Side-chain replacements in a minibinder against a bacterial helix-turn-helix regulator

The target was a bacterial helix-turn-helix transcriptional regulator.

Target sequence: MPKEEILYDLAELFKVFGDSTRIKILWALDASEMCVCDIAALLNMSQSAISHQLRVLKQAKLVKNRKEGKVVYYSLDDDHVRQIFDQGLAHIYEGW

Starting minibinder sequence: PSRARRLKVLELARAYLSILRELLDIDLKIHGEGQERLRRLAAEADELIRRVDEAIRIESPKEQERAIKRLLEEMKAFSEAFWEAIAEVKNQ

This is the structural model for those sequences.
């Protein structure tokens, strides 16, 4: 349920807003575990915007965190990044 | 396919290519701007996006359908090359 619902929402996001912030965060975390400040620097966004999106992604079970002292590190909960794009591409091909 | 469906496919193709184009920039930051294969893929994505924009403006339904078919074939090849390059860079 969450994976299919997220993929549908992402396809609508691609179409309507062009906003890829959640995808960019997942992409960054696919490369390595990062704290909010590292993600914000990599994506050239504010830490508050990144923290908000990470909360959404964590609630959706797409990312997880761990604490090391005062620093919180995020990582991918599982490896679904390619599946998102593969399903998006398959949706585009539907009917052709 | 109807006009609405032809335009929707082109809009979705544009969004898909645009996202991959942005992800290539992120990987160039992570792995270095000198990654030649990633730079070539970025240029190819830019060209495909331009061709999607051109196809959106095609008036003839038959010509637009042919352009969509060609674009979708090229997007499939591009996607395969994209993921091959990403896997290669992650293994370095």
């Amino acid at each position: 349920m969450p994976k299919e619902e997220i993929l549908y929402d992402l396809a609508e996001l691609f179409k309507v807003f062009g906003d890829s912030t959640r995808i960019k965060i997942l992409w960054a975390l696919d490369a390595s575990e990062m704290c909010v400040c590292d993600i914000a620097a990599l994506l050239n966004m504010s830490q508050s915007a990144i923290s908000h999106q990470l909360r959404v992604l964590k609630q959706a079970k797409l990312v997880k965190n761990r604490k090391e002292g005062k620093v919180v590190y995020y990582s991918l909960d599982d490896d679904h990044v390619r599946q998102i794009f593969d399903q998006g591409l398959a949706h585009i091909y539907e009917g052709w | 396919p109807s006009r609405a469906r032809r335009l929707k496919v082109l809009e979705l193709a544009r969004a898909y290519l645009s996202i991959l184009r942005e992800l290539l920039d992120i990987d160039l930051k992570i792995h270095g701007e000198g990654q030649e294969r990633l730079r070539r893929l970025a240029a190819e994505a830019d060209e495909l996006i331009r061709r999607v924009d051109e196809a959106i403006r095609i008036e003839s339904p038959k010509e637009q359908e042919r352009a969509i078919k060609r674009l979708l074939e090229e997007m499939k090849a591009f996607s395969e090359a994209f993921w091959e390059a990403i896997a290669e860079v992650k293994n370095q």

Nothing here was measured: every structure and every effect on binding is a computed prediction.

The first mutant combined L20D and F82L and was, by the model, far less likely to bind than its parent, the starting design. In the parent, binder L20 on helix 1 rested against target F85, and binder F82 on helix 3 against target W27. The mutant could not be placed reliably on the target. A carboxylate beside a phenyl ring was the more obvious liability, although the two replacements were not separated.

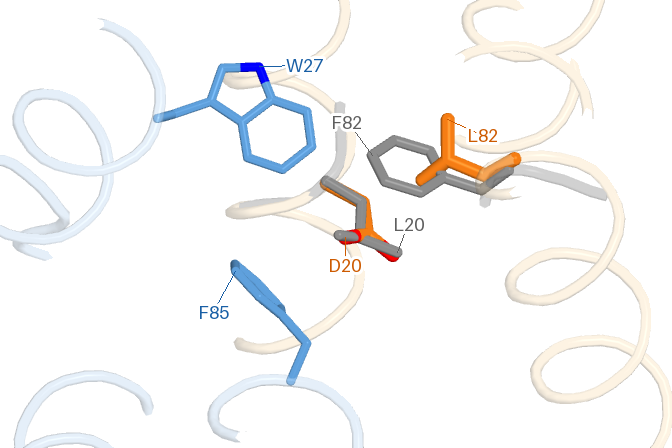
L20D and F82L overlaid on the parent's pose, with old side chains in gray, new ones in orange and target W27 and F85 in blue. The close-ups each come from a single predicted structure, whose polar contacts are dashed; the description keeps to bonds found in a majority of the models.

Y16I with L72A was predicted to weaken binding. The binder's tyrosine had spread across target F85, L89 and I92, whereas isoleucine reached I92 and Y93. Binder L72 had lain against target Y93 and W96, with a backbone hydrogen bond to Y93, and alanine kept no stable contact. Binder R5 also lost its hydrogen bond to the backbone of target E94. The smaller side chains probably covered the target's nonpolar C-terminal stretch less well.

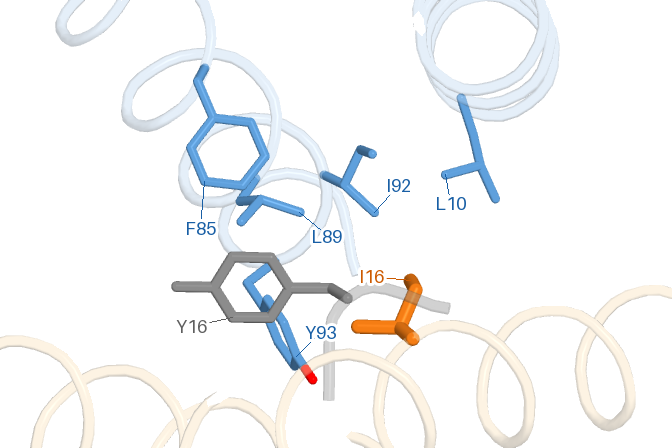
Y16I beside target F85, L89, I92 and Y93.

V9S, A13K and I30V together gave a much poorer predicted binder. In the parent, binder V9 touched target W96, binder A13 grazed target I92, and binder I30 sat against target A31 and L42. No convincing complex emerged for the mutant. Polar groups near one hydrophobic patch and a shorter side chain at another could each have contributed.

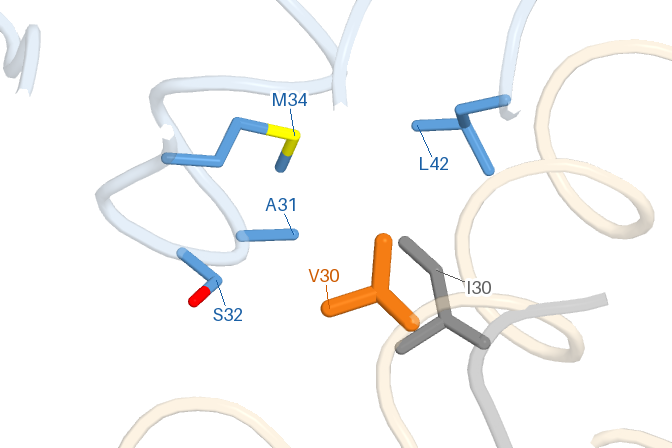
I30V near target A31, M34 and L42.

The combination of P1M, Y16I and L72V was predicted to impair binding severely. Methionine gave up the proline's contact with target W96. Binder I16 met target L89 and W96 but lacked the tyrosine's packing against F85 and I92, and binder V72 kept target W96 while letting go of Y93. Binder R6 also left target W96, and the hydrogen bond from binder R5 moved from the backbone of target E94 to G95. Both Y16I mutants had lost the reach from position 16 to target F85, which suggested that the long aromatic side chain mattered.

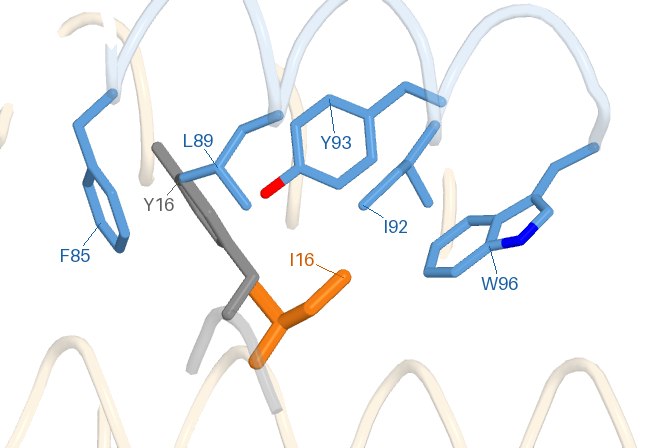
Y16I among target F85, L89, I92 and W96.

With L12F and I26E, binding became far less likely in the model. Binder L12 had contacted target K15 and I92, and binder I26 had nestled among target K24, W27, L42 and L43. The mutant had no dependable bound arrangement to inspect. Glutamate would be costly to strip of water in that largely hydrophobic pocket, even with a lysine nearby, though the bulkier phenylalanine may have shared the blame.

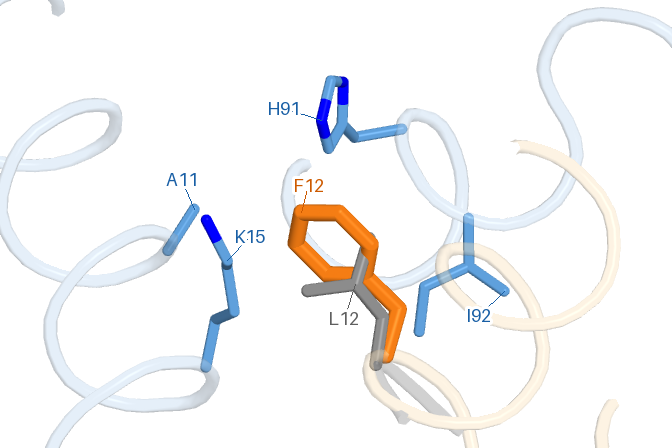
L12F superimposed on the parent's pose, with target A11, K15, H91 and I92.

R5A, L72A and K76E were predicted to be tolerated, with essentially no change, and the parent was kept. Binder A5 lacked the arginine's hydrogen bond to target E94, and binder E76 only brushed target L89 where lysine had leaned on Y93. This time binder A72 still touched target Y93, joined by binder V9 and I68, while binder M75 settled against target L89. Such repacking may have offset the losses, and none of the three original side chains appeared indispensable.

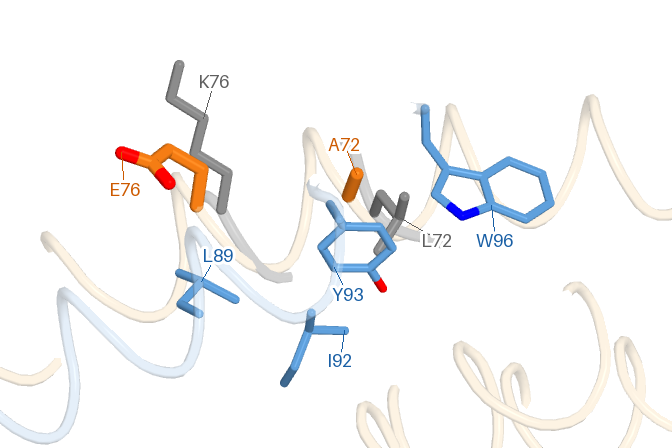
L72A and K76E facing target L89, I92, Y93 and W96.

The mutant carrying V9M, E11K and K29R was a poorer predicted binder. Methionine kept target W96 and added I92. Arginine preserved the lysine's packing and hydrogen bond at target L42 and also bonded to the backbone of A41. The only apparent loss was a glancing contact between binder E11 and target K15, so the contacts did not readily explain the result. Repulsion between the new lysine and target K15 was one possibility.

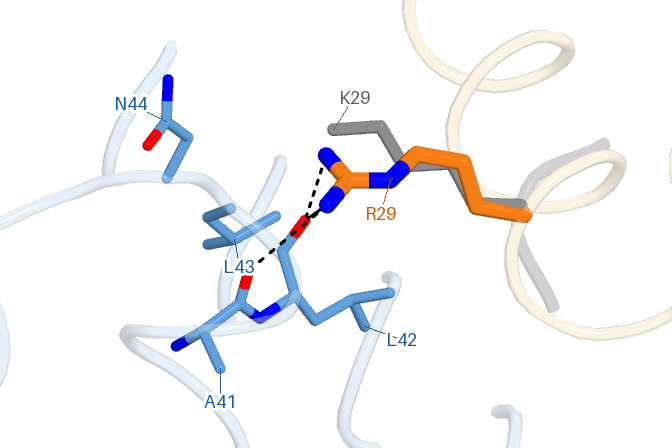
K29R alongside target A41, L42, L43 and N44.

L20F paired with F82M was predicted to be damaging. Yet binder F20 retained target F85 and gained W27, binder M82 stayed on target W27, and binder W83 picked up target V81. Nothing in these contacts accounted for the decline. Crowding was conceivable, since touching more of a target does not guarantee a better fit.

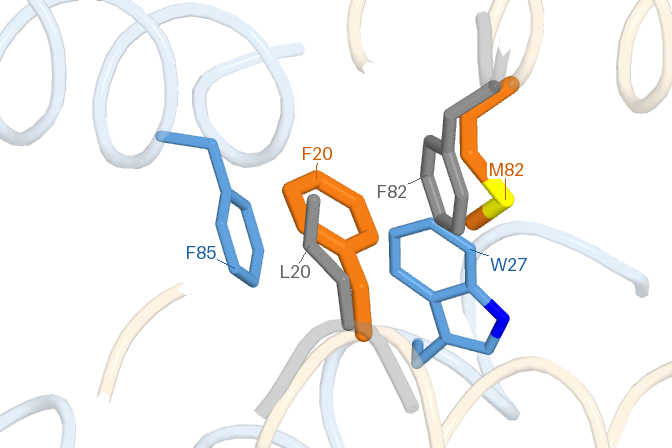
L20F and F82M next to target W27 and F85.

A13Y and L23A were predicted to weaken binding greatly. Binder L23 had fitted among target K24, W27 and F85 and made a backbone hydrogen bond to W27, while binder A13 had only skimmed target I92. The mutant found no well-defined position. Alanine at 23 probably left a hollow between the target's aromatic rings, and tyrosine at 13 may have needed more room than was available.

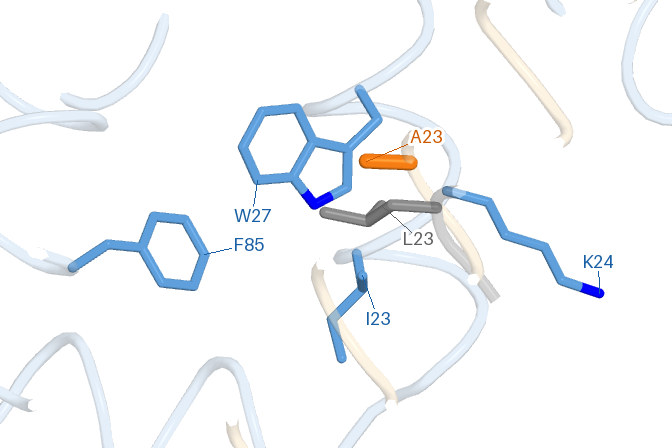
L23A surrounded by target I23, K24, W27 and F85.

By the model, I26T, I68L and L72V made the design much less likely to bind. The parent had used I26 in the pocket bounded by target W27, L42 and L43, with its I68 against target W96 and its L72 against target Y93 and W96. The mutant's placement was too uncertain to yield contacts. A polar residue at binder position 26 had again accompanied a large decline, but L72V had also appeared in one, so the cause remained open.

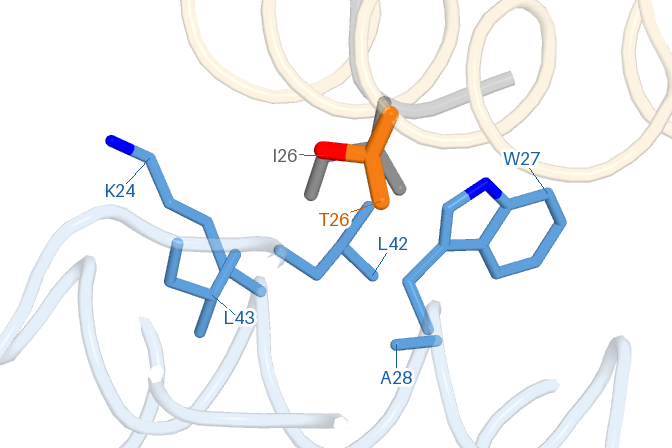
I26T amid target K24, W27, L42 and L43.

D27Y together with W83I was predicted to be highly damaging. Binder D27 had touched and hydrogen-bonded to target W27, and binder W83 had covered target W27, R82 and F85. No credible bound structure remained. Both replacements altered the surroundings of the same target tryptophan, exchanging a small polar partner for a bulky ring and a flat aromatic face for a short branched chain. Either could have spoiled the fit.

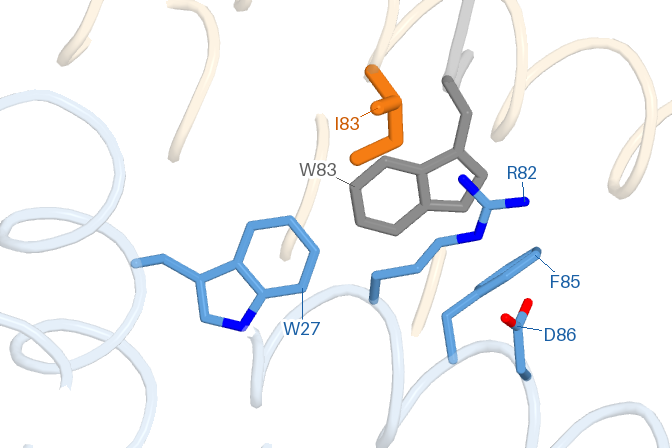
W83I opposite target W27, R82, F85 and D86.

Introducing V9M, E65D and M75V was predicted to impair binding. Binder M9 again added target I92 to its contact with W96. The shorter aspartate at 65 scarcely reached target W96, on which glutamate had rested, and valine at 75 grazed only target L89 where methionine had also brushed I92 and Y93. Helix 3 may have lost useful reach, although V9M, now present in two poorer mutants, could not be cleared.

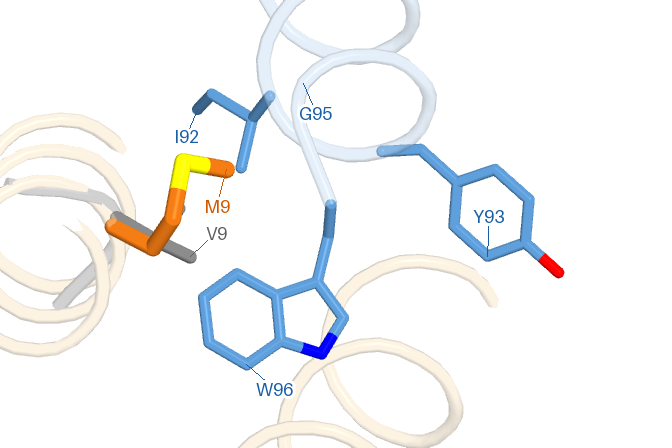
V9M close to target I92, Y93, G95 and W96.

I26W, I68E and K90N produced a far poorer predicted binder. They removed the isoleucine from the pocket beside target L42 and L43, put a charge where binder I68 had met target W96, and took away the positive charge that binder K90 had paired with target D30. The complex could not be modelled with confidence. Tryptophan was plausibly too large for the pocket, but its effect was not isolated.

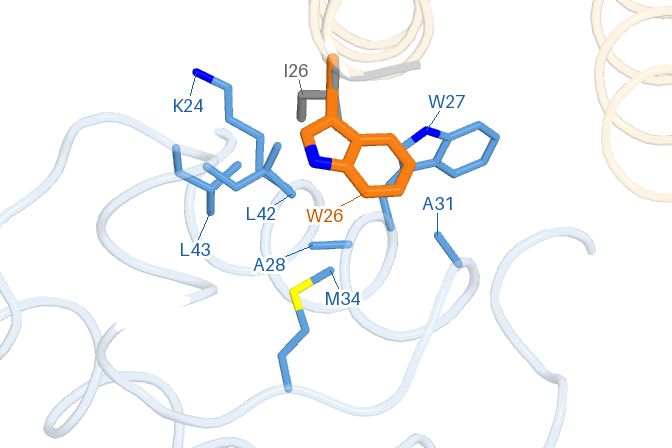
I26W laid over the parent's pose, with target K24, W27, A31, L42 and L43.

P1H, L12E and K69E were predicted to improve binding, and this mutant became the parent. Binder E12 gave up the leucine's contact with target K15, stayed against I92 and formed a hydrogen bond to H91. Binder E69 packed against target W96, which lysine had hardly reached, and binder H1 preserved the proline's contact with that ring. The hydrogen bond from binder R5 to target E94 was lost. A carboxylate suits a neighboring histidine, making binder E12 an attractive explanation, but the gain belonged to the three replacements together.

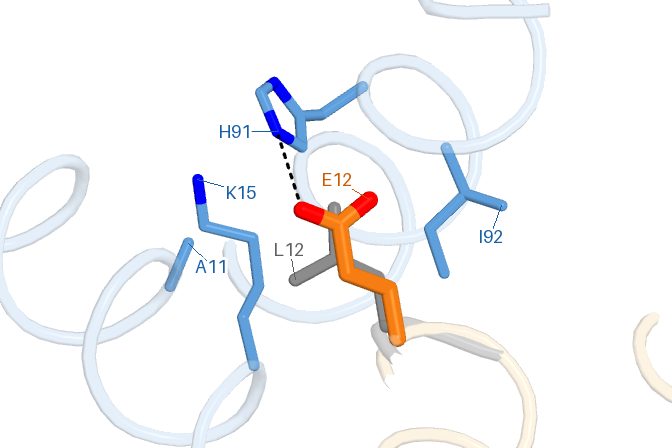
L12E beside target A11, K15, H91 and I92.

On this parent, D27E and W83H were predicted to weaken binding. Glutamate maintained the aspartate's hydrogen bond and packing with target W27. Histidine stayed on target R82 and F85 but no longer reached W27, and the backbone hydrogen bond between binder L23 and target W27 disappeared. The smaller, more polar ring seemed less able to bridge the target's aromatic residues, though the longer glutamate might also have disturbed them.

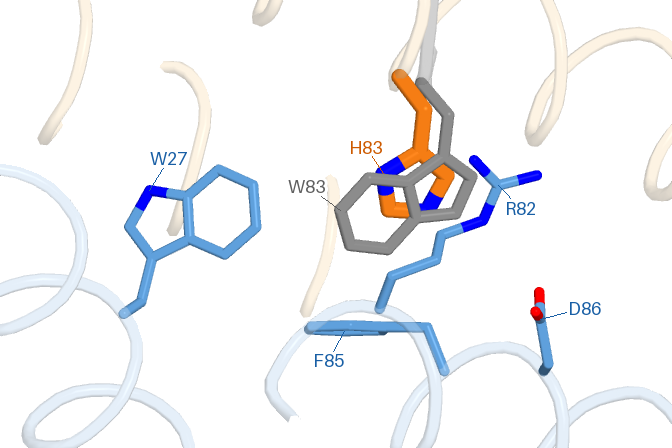
W83H near target W27, R82, F85 and D86.

E22K with K90V left the design far less likely to bind, according to the model. Binder E22 had formed a salt bridge with target K24, and binder K90 with target D30. Both bridges vanished, with the new lysine lying against target I23 and the valine merely touching D30. Binder I26 lost target L42 and L43, binder L23 lost target K24, and binder D27 came close to the like charge of target D30. New contacts from binder I19 to target F17 and binder I30 to target W27 did not compensate. The charge pairs may have helped keep the hydrophobic residues in register.

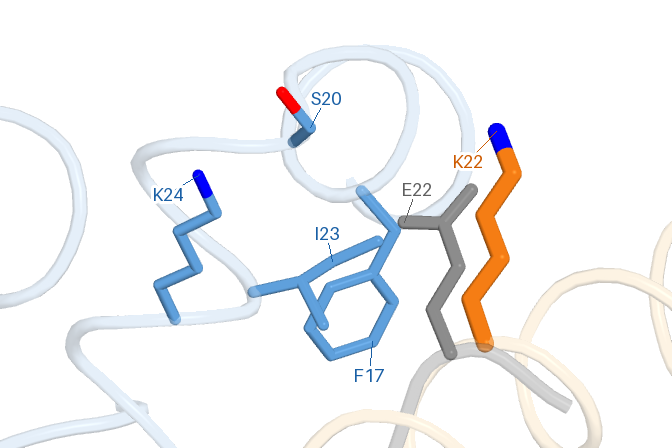
E22K with target F17, S20, I23 and K24.

W83F and I86T yielded a better predicted binder, and both were carried forward. Phenylalanine contacted target W27, R82 and F85 just as tryptophan had, and threonine took over the isoleucine's contact with target W27. With the partners unchanged, the reason for the gain was not evident. A compact nonpolar ring could, however, span a site that histidine had covered only in part.

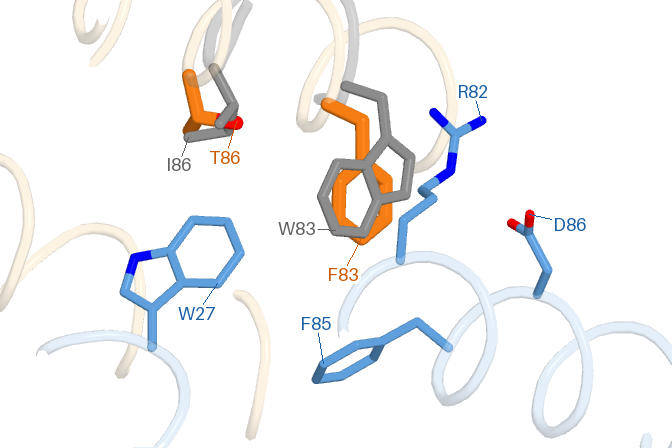
W83F and I86T facing target W27, R82, F85 and D86.

R5K and F83K were predicted to impair binding sharply. Binder R5 had by now only a faint contact with target G95 and W96, and lysine there had no lasting one. Binder K83 abandoned the ring's packing on target W27, R82 and F85 for a backbone hydrogen bond to R82 and a contact with D86. The binder shifted, separating its V9 from target W96 and its L23 from target K24, and breaking the hydrogen bond from its K29 to target L42. Fresh contacts with target A28, D30 and L89 did not make up for this. Loss of the aromatic ring was the likelier cause.

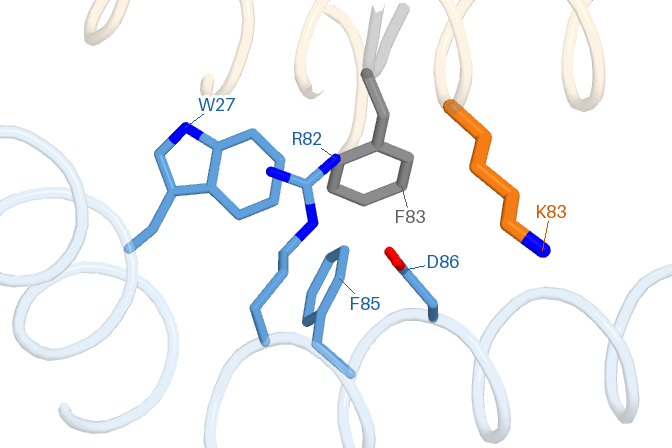
F83K alongside target W27, R82, F85 and D86.

D27S combined with S79L was predicted to strengthen binding, and both replacements were kept. Serine at 27 retained the hydrogen bond to target W27 without the aspartate's packing. Binder S79 had only grazed target L89, whereas leucine lay against F85. Binder Y16 also gained a hydrogen bond to the backbone of target F85 and a contact with G88. Better burial of target F85 could explain the gain, as could removal of a negative charge near target D30.

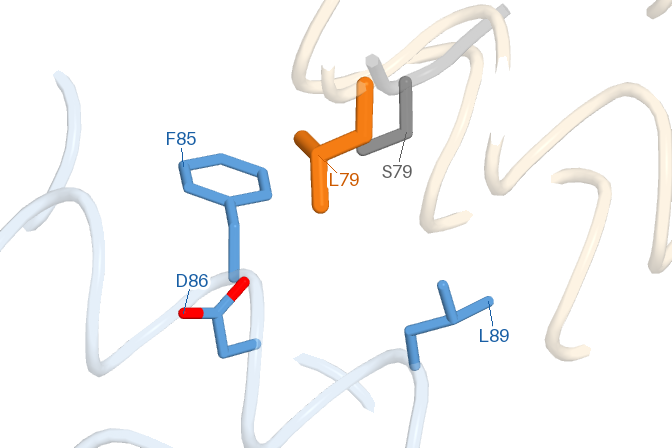
S79L next to target F85, D86 and L89.

That mutant was the best design overall and a far better predicted binder than the start, with a confidently modelled interface. It carried P1H, L12E, D27S, K69E, S79L, W83F and I86T.

Final sequence: HSRARRLKVLEEARAYLSILRELLDISLKIHGEGQERLRRLAAEADELIRRVDEAIRIESPKEQERAIERLLEEMKAFLEAFFEATAEVKNQ

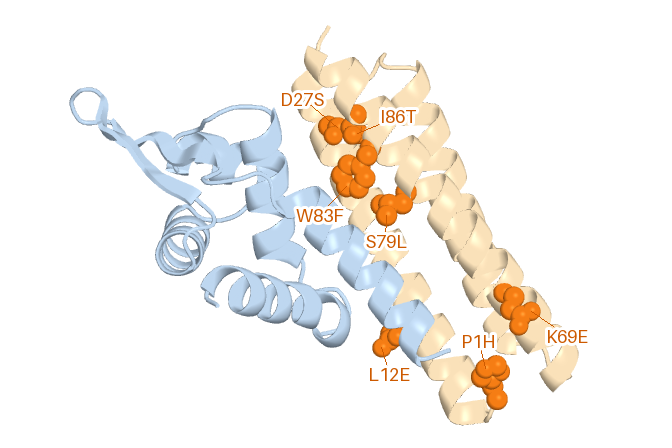
The whole final complex, with the target in pale blue, the binder in pale orange and side chains that differ from the start as orange spheres.

Taken together, the predictions favored a binder that enclosed target W27 and F85 in well-fitted, mostly nonpolar side chains. Binder Y16, I19, L20 and L23 supplied these from helix 1, and L79, F82 and F83 from helix 3, while binder I26 and I30 extended the surface toward target L42. The preferred design had tyrosine at 16, medium aliphatic residues at 20, 23 and 26, and a hydrophobic ring at 83, with room for small hydroxyl-bearing residues at 27 and 86.

Around that core, the predictions favored complementary polar partners: binder E22 for target K24, binder K90 for target D30, binder E12 for target H91, and binder K29 for the backbone of target L42. Packing around target Y93 and W96 appeared more adaptable. The changes to avoid, by the model, were charges at binder positions 20, 26 or 83, shrinkage at 16 or 23, extra bulk at 20 or 26, and removal of the flanking salt bridges. Because every mutant carried more than one replacement, these preferences for individual positions remained inferences.